# Nanobody variants against a secoisolariciresinol dehydrogenase-like protein

Target, a secoisolariciresinol dehydrogenase-like sequence from Pentapetalae: MAATAQVLTSITRRLEGKVALITGAASGIEECTAKLFSQNGAKVVIADVQDELGLSVVEAIGPINSTYVHYDVTNEDDVKNAVDKTISI

Starting nanobody, numbered sequentially along its chain: QVQLVESGGGLVQAGGSLRLSCTASGYTDGIYVMAWYRQAPGKERELVAAITKKGRADYADSVKGRFTISRDNTKNTVSLQMDSLKPEDTAVYYCNAELFDYVTYETDTFWGQGTQVTVSS

Predicted complex (target, then binder):
């Protein structure tokens, strides 16, 4: 477990300077994707409807490399706001 | 709706220390991250340190080991203890807050007016 995390961290900083919008990232495989991307240098936007869980992912990744937006895929304003936030970072 | 007021800046010699403070007022429910940024003349504003409501603190590489961010959630105050100061730390330091509004579901960002820190050699 620790060795696997070290290998991922030490091998790939290939996302340095990138910003990723990750929907559904408050839980599941998308949460893991957000954590992996941040470990490789990306800033990540955590987009979900589960606000407390999403804010907890910001806590876990760290506030320098992540932020949270409320995102309901059925709400066009939420989609626009999430994209706008990602571009502004 | 949220106002941030910084204090504690000033002139200090290299190797010295300063402690910055920032207090948030207004409708402060939902502030989940508070941070310090700085901007030196002719440079882009850069993130220095940030801290979450639960106390997770992160730092820019340039200040790790010298600066400490802390937060008092009951007073909505964030502080930056700056030790072992260098001339290159000279900048205007800005308080920043990110807020999640549980009614509107929007994330808002608020900035203070800034406080000058000058480190002489």
């Amino acid at each position: 477990m620790a060795a696997t995390a070290q290998v991922l961290t030490s091998i790939t900083r290939r996302l340095e300077g990138k910003v990723a919008l990750i929907t559904g990232a408050a839980s599941g495989i998308e949460e893991c994707t957000a954590k992996l991307f941040s470990q490789n240098g990306a800033k990540v936007v955590i987009a979900d409807v589960q606000d407390e869980l999403g804010l907890s992912v910001v806590e876990a990744i760290g506030p320098i490399n992540s932020t949270y937006v409320h995102y309901d895929v059925t709400n066009e304003d939420d989609v626009k706001n999430a994209v706008d936030k990602t571009i502004s970072i | 709706q949220v106002q941030l007021v910084e204090s504690g800046g000033g002139l200090v010699q290299a190797g010295g220390s300063l402690r910055l403070s920032c207090t948030a007022s207004g409708y402060t429910d939902g502030i989940y991250v508070m941070a310090w940024y700085r901007q030196a003349p002719g440079k882009e504003r850069e993130l220095v340190a940030a801290i979450t409501k639960k106390g997770r603190a992160d730092y820019a590489d340039s200040v790790k080991g010298r600066f400490t961010i802390s937060r008092d959630n009951t007073k909505n105050t964030v502080s930056l203890q700056m030790d072992s100061l260098k001339p290159e730390d000279t900048a205007v330091y800005y308080c920043n807050a990110e807020l999640f509004d549980y009614v509107t579901y929007e994330t808002d960002t608020f900035w203070g007016q800034g406080t000058q820190v000058t480190v002489s050699s």

All structures and binding changes here are computational predictions, with no measurement to confirm them.

## K54I

Binder Lys54, in CDR2, rests against the target's helical Glu59. Mutating it to isoleucine leaves predicted binding about level, so the starting design remains the running best. Ile54 keeps the contact and adds a backbone hydrogen bond to Glu59, suggesting that a positive charge is optional here.

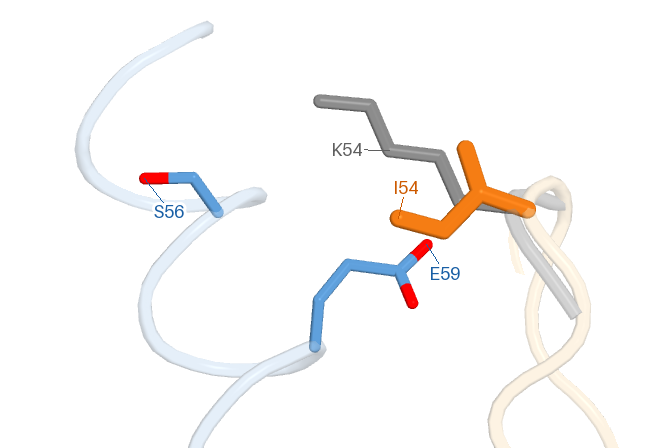
K54I beside target Ser56 and Glu59, with the old side chain gray, the new one orange and target residues blue. In every panel, a dashed line is a polar contact in that particular model; the text follows the consensus of the predictions, so the two can differ.

## A50L

Ala50, in CDR2, touches Pro63 in a target loop. Leucine is computed to be neutral and is not kept. It also reaches target Ile64, but the hydrogen bonds from binder Tyr32 and Glu98 to target Thr67 disappear, perhaps cancelling the gain.

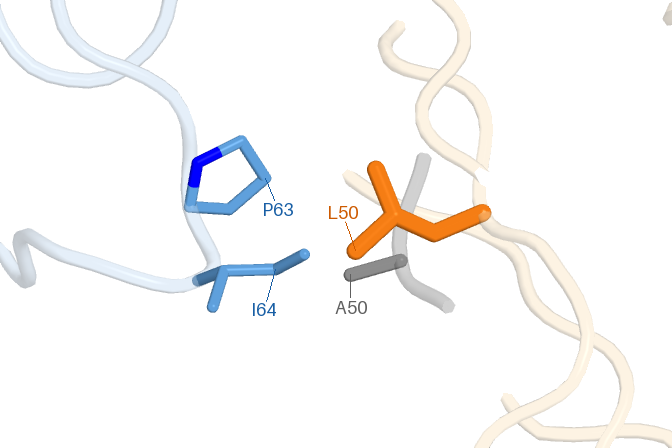
A50L beside target Pro63 and Ile64.

## A50R + T52P

Alongside Ala50, binder Thr52 touches target Pro63 and hydrogen-bonds to Glu59. Arginine and proline at these positions are predicted to diminish binding sharply, and the variant is discarded. No reliable pose emerges. Arginine may be too bulky and polar for this patch, while proline removes a hydrogen-bonding hydroxyl.

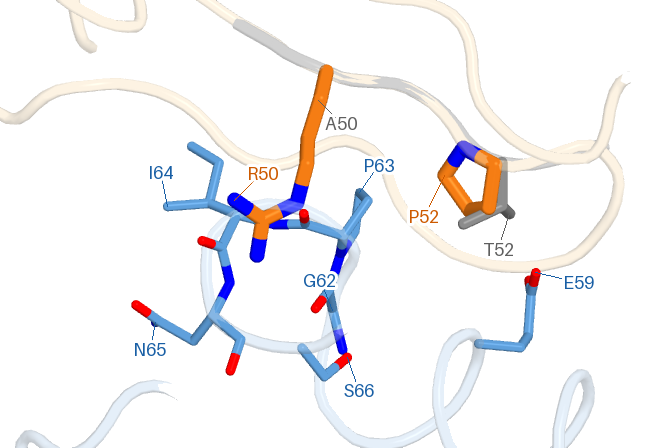
A50R + T52P laid onto the earlier pose, near target Glu59, Pro63 and Ile64.

## Y105R + E106R

In CDR3, Tyr105 lies against target His70, and Glu106 has no stable partner. The double arginine variant is predicted to boost binding and becomes the running best. Arg105 retains His70 and forms a salt bridge with target Asp51, while Arg106 pairs with Asp78 and touches Asn81. Positive charge likely suits this acidic surface, though the individual contributions are unresolved.

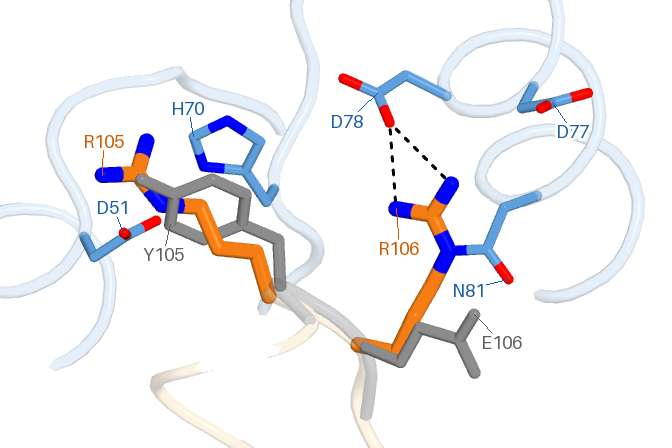
Y105R + E106R with target Asp51, His70, Asp78 and Asn81.

## F100Y + Y102W

CDR3's Phe100 sits against target Asp51, Tyr68 and His70, and Tyr102 hydrogen-bonds to Glu52. Enlarging both rings is computed to be unfavorable, so the running best stands. Tyr100 hydrogen-bonds to Asp51 but leaves Tyr68 and His70, Trp102 only grazes Asp51, and binder Arg106 loses its salt bridge. The larger rings may unseat the loop.

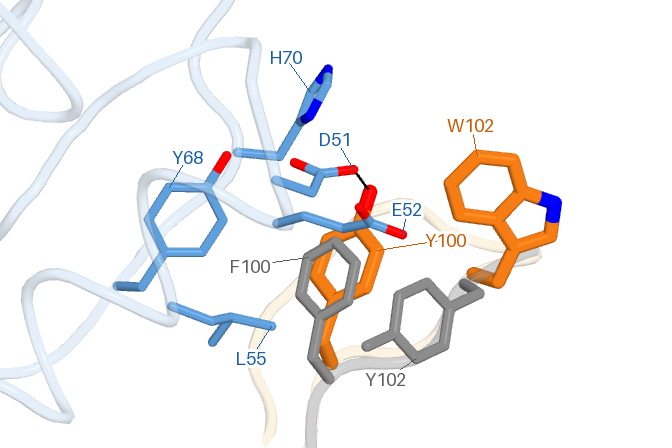
F100Y + Y102W among target Asp51, Glu52, Tyr68 and His70.

## D58E

Asp58, in CDR2, contacts target Pro63 and Ile64. Lengthening it to glutamate is predicted to boost binding, giving a new running best. Glu58 adds contact with target Gly62 and a hydrogen bond to the Ile64 backbone, probably thanks to its longer reach. Elsewhere, binder Tyr32 meets target Val58, and Phe100 meets Leu55.

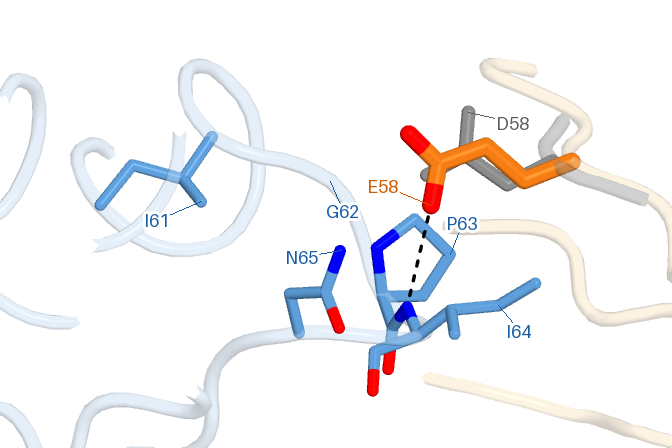
D58E beside target Gly62, Pro63 and Ile64.

## T107N

Thr107, in CDR3, hydrogen-bonds to the backbone of Tyr68 in a target strand. Asparagine is computed to be favorable and is carried forward. The bond persists, binder Tyr102 settles against target Asp51 and Leu55, and binder Glu98 loses its bond to Thr67. The benefit may be indirect, arising from how CDR3 sits.

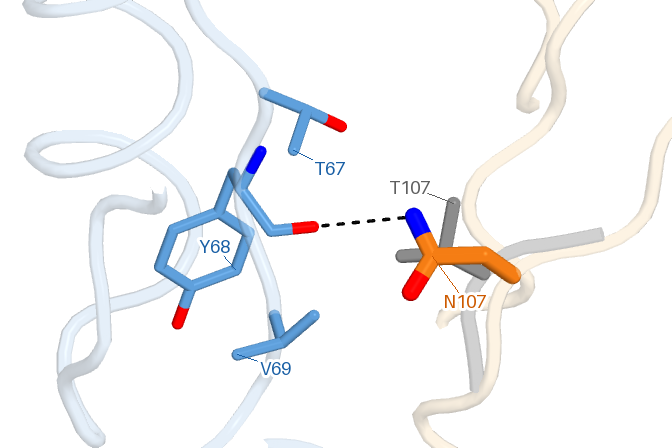
T107N beside target Thr67, Tyr68 and Val69.

## T52P + Y102G

Binder Thr52 bonds to target Glu59 and touches Pro63, while Tyr102 covers Asp51 and Leu55. Swapping in proline and glycine is predicted to diminish binding, and neither is kept. Pro52 maintains its packing without the hydrogen bond, Gly102 has no lasting contact, and other CDR2 bonds vanish. Either the missing hydroxyl or the missing ring could be responsible.

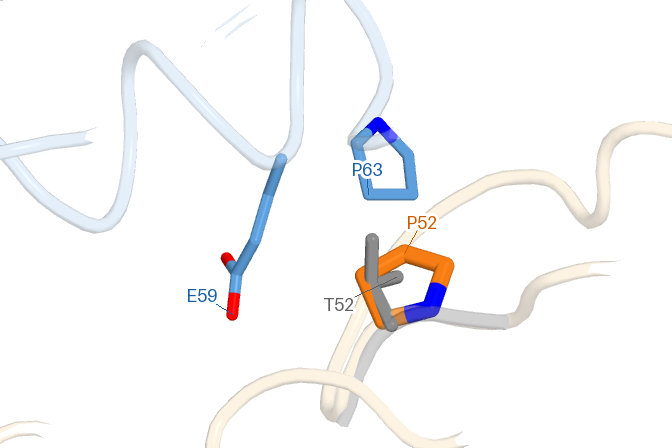
T52P beside target Glu59 and Pro63.

## K53Q + F100L

The backbone of binder Lys53 hydrogen-bonds to target Glu59, and Phe100 spans Asp51, Leu55, Tyr68 and His70. This pair of mutations is computed to be unfavorable and is dropped. Gln53 disengages, Leu100 reaches only Asp51 and Tyr68, and binder Tyr102 loses its packing. New bonds to the target strand apparently cannot compensate, and leucine may underfill the space that the ring occupies.

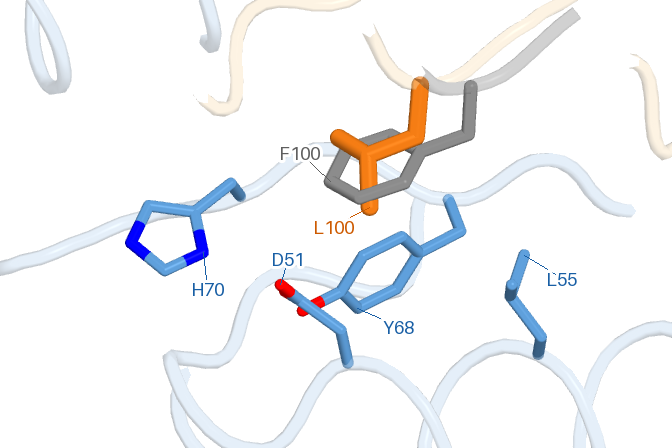
F100L with target Asp51, Leu55, Tyr68 and His70.

## A50M + K54H

Binder Ala50 touches target Pro63, and Lys54 meets Glu59 through packing and a backbone hydrogen bond. With methionine and histidine, predicted binding hardly changes, and the running best stays. Met50 extends to target Ile64, but the backbone bonds from binder positions 53 and 54 are lost. As with leucine, extra bulk at 50 brings no evident benefit.

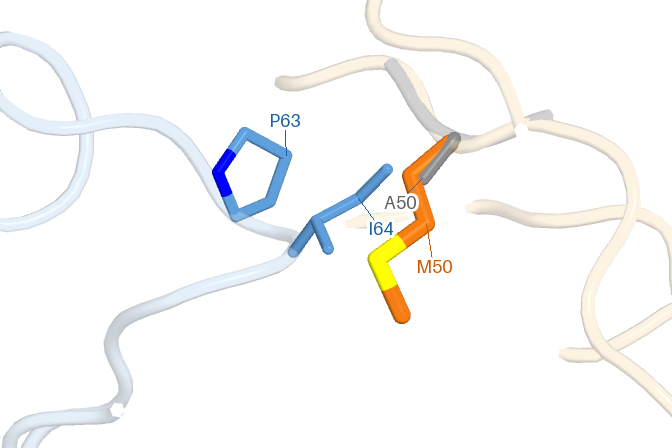
A50M beside target Pro63 and Ile64.

## V103E

Val103, in CDR3, makes no persistent target contact. Glutamate is computed to be neutral and is not adopted. It also stays clear of the target, which likely explains why the added charge is tolerated.

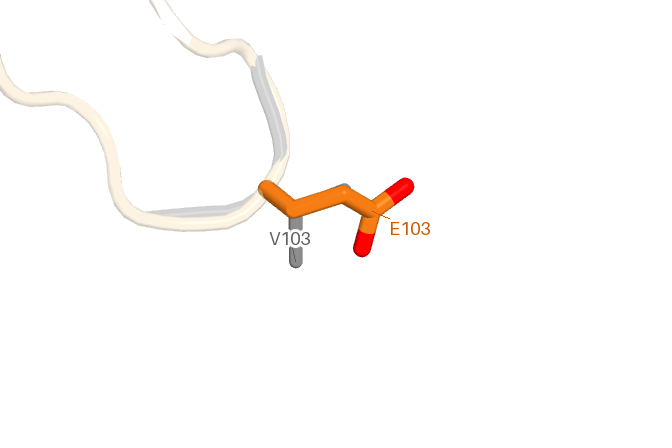
V103E, with no target residue close enough to draw.

## K54H + R105Q

Binder Lys54 contacts target Glu59, while Arg105 pairs with Asp51 and touches His70. Replacing both has little predicted effect on binding, so the running best is unchanged. His54 hydrogen-bonds to Glu59, and Gln105 keeps His70 without the salt bridge. That bridge seems dispensable, hinting that position 106 matters more in the earlier arginine pair.

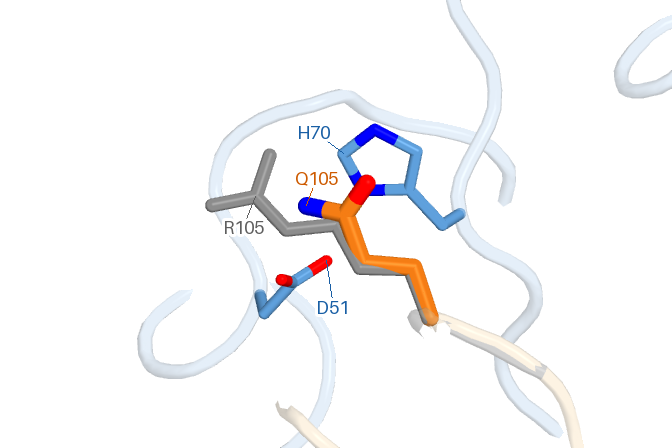
R105Q near target Asp51 and His70.

## T109E

Thr109, late in CDR3, has no regular partner on the target. Computed binding is essentially the same with glutamate, which is not kept. Glu109 finds no partner either, consistent with a position outside the interface.

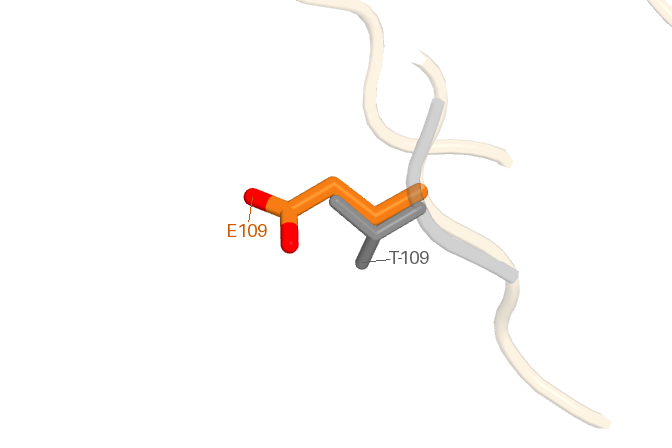
T109E, with no target residue near enough to show.

## E58L + Y102F

Binder Glu58 lies along target Gly62, Pro63 and Ile64, bonding to the Ile64 backbone, and Tyr102 touches Asp51 and Leu55. The more hydrophobic pair is predicted to boost binding and becomes the running best. Leu58 touches only Pro63, but binder Ala50, Thr52 and Arg56 gain contacts with target Ile64, Gly62 and Ala60, respectively. Phe102 adds target Glu52. Shedding polar groups may allow a closer fit at either site.

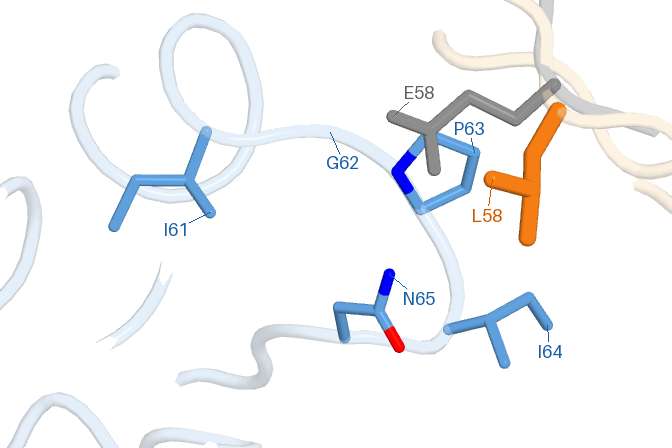
E58L beside target Gly62, Pro63 and Ile64.

## L58D

Binder Leu58 rests on target Pro63. Restoring the original aspartate is computed to be unfavorable, so leucine stays. Asp58 touches Pro63 and Ile64, yet the contacts just gained by its CDR2 neighbors disappear. Both glutamate and leucine outperform aspartate in the predictions, perhaps because its short side chain holds a charge too near this nonpolar patch.

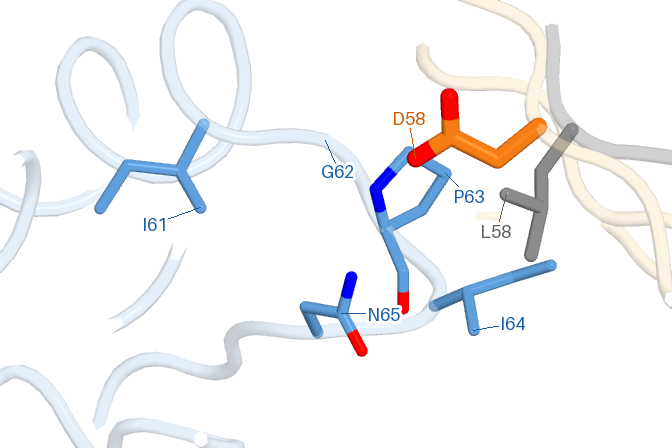
L58D beside target Pro63 and Ile64.

## R56M + F100S

Arg56, in CDR2, bonds to the target's Ala60 backbone and lies along Ala60, Ile61 and Gly62. Binder Phe100 covers target Asp51, Leu55, Tyr68 and His70. Methionine and serine here are predicted to diminish binding greatly, and the variant is set aside. The nanobody adopts a different pose, with Met56 on target Glu52 and Ser100 bonded to Asn75. Anchors in both loops are probably lost, though their separate roles are not isolated.

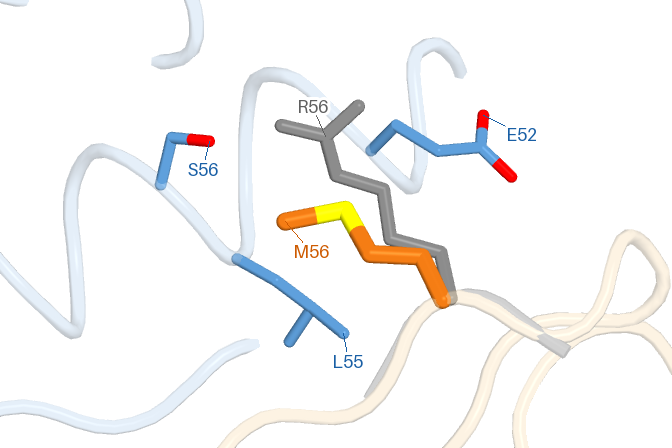
R56M, with the old binder laid onto the new pose near target Glu52, Leu55 and Ser56.

## The resulting design

The best design overall comes from the E58L + Y102F variant and differs from the start by D58L + Y102F + Y105R + E106R + T107N. Its modelled interface is confident, and together these mutations are predicted to boost binding greatly.

Final sequence: QVQLVESGGGLVQAGGSLRLSCTASGYTDGIYVMAWYRQAPGKERELVAAITKKGRALYADSVKGRFTISRDNTKNTVSLQMDSLKPEDTAVYYCNAELFDFVTRRNDTFWGQGTQVTVSS

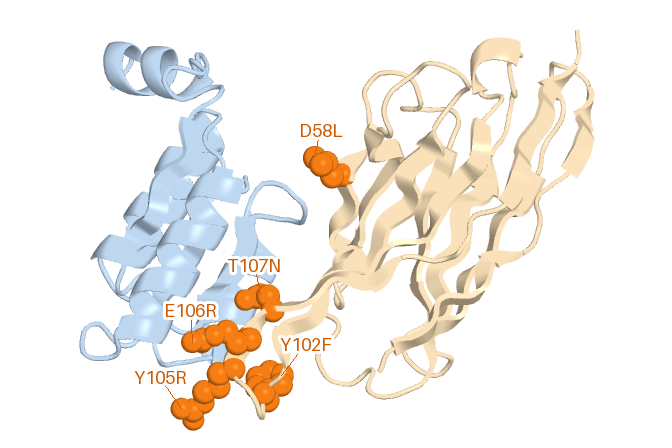
The final complex, with the target pale blue, the binder pale orange and side chains that differ from the start as orange spheres.

## What the target wants

Around target Glu59 and the Pro63–Ile64 loop, the predictions favor hydrogen bonding from binder Thr52 and Arg56, with nonpolar support from Val33, Leu47, Ala50 and Leu58. Alanine suffices at 50, and 54 tolerates varied side chains.

Across target Asp51, Leu55, Tyr68 and His70, they favor phenylalanines at binder positions 100 and 102, with Tyr32 nearby and Asn107 bonding to the strand backbone. The arginine pair at 105 and 106 suits the acidic surface, although the charge at 105 appears optional. Positions 103 and 109 gain nothing from glutamate.

The predictions argue against aspartate at 58. They also caution against replacing Phe100 or Arg56, placing arginine at 50 or proline at 52, and using glycine or tryptophan at 102, though each of these changes is seen only alongside another mutation.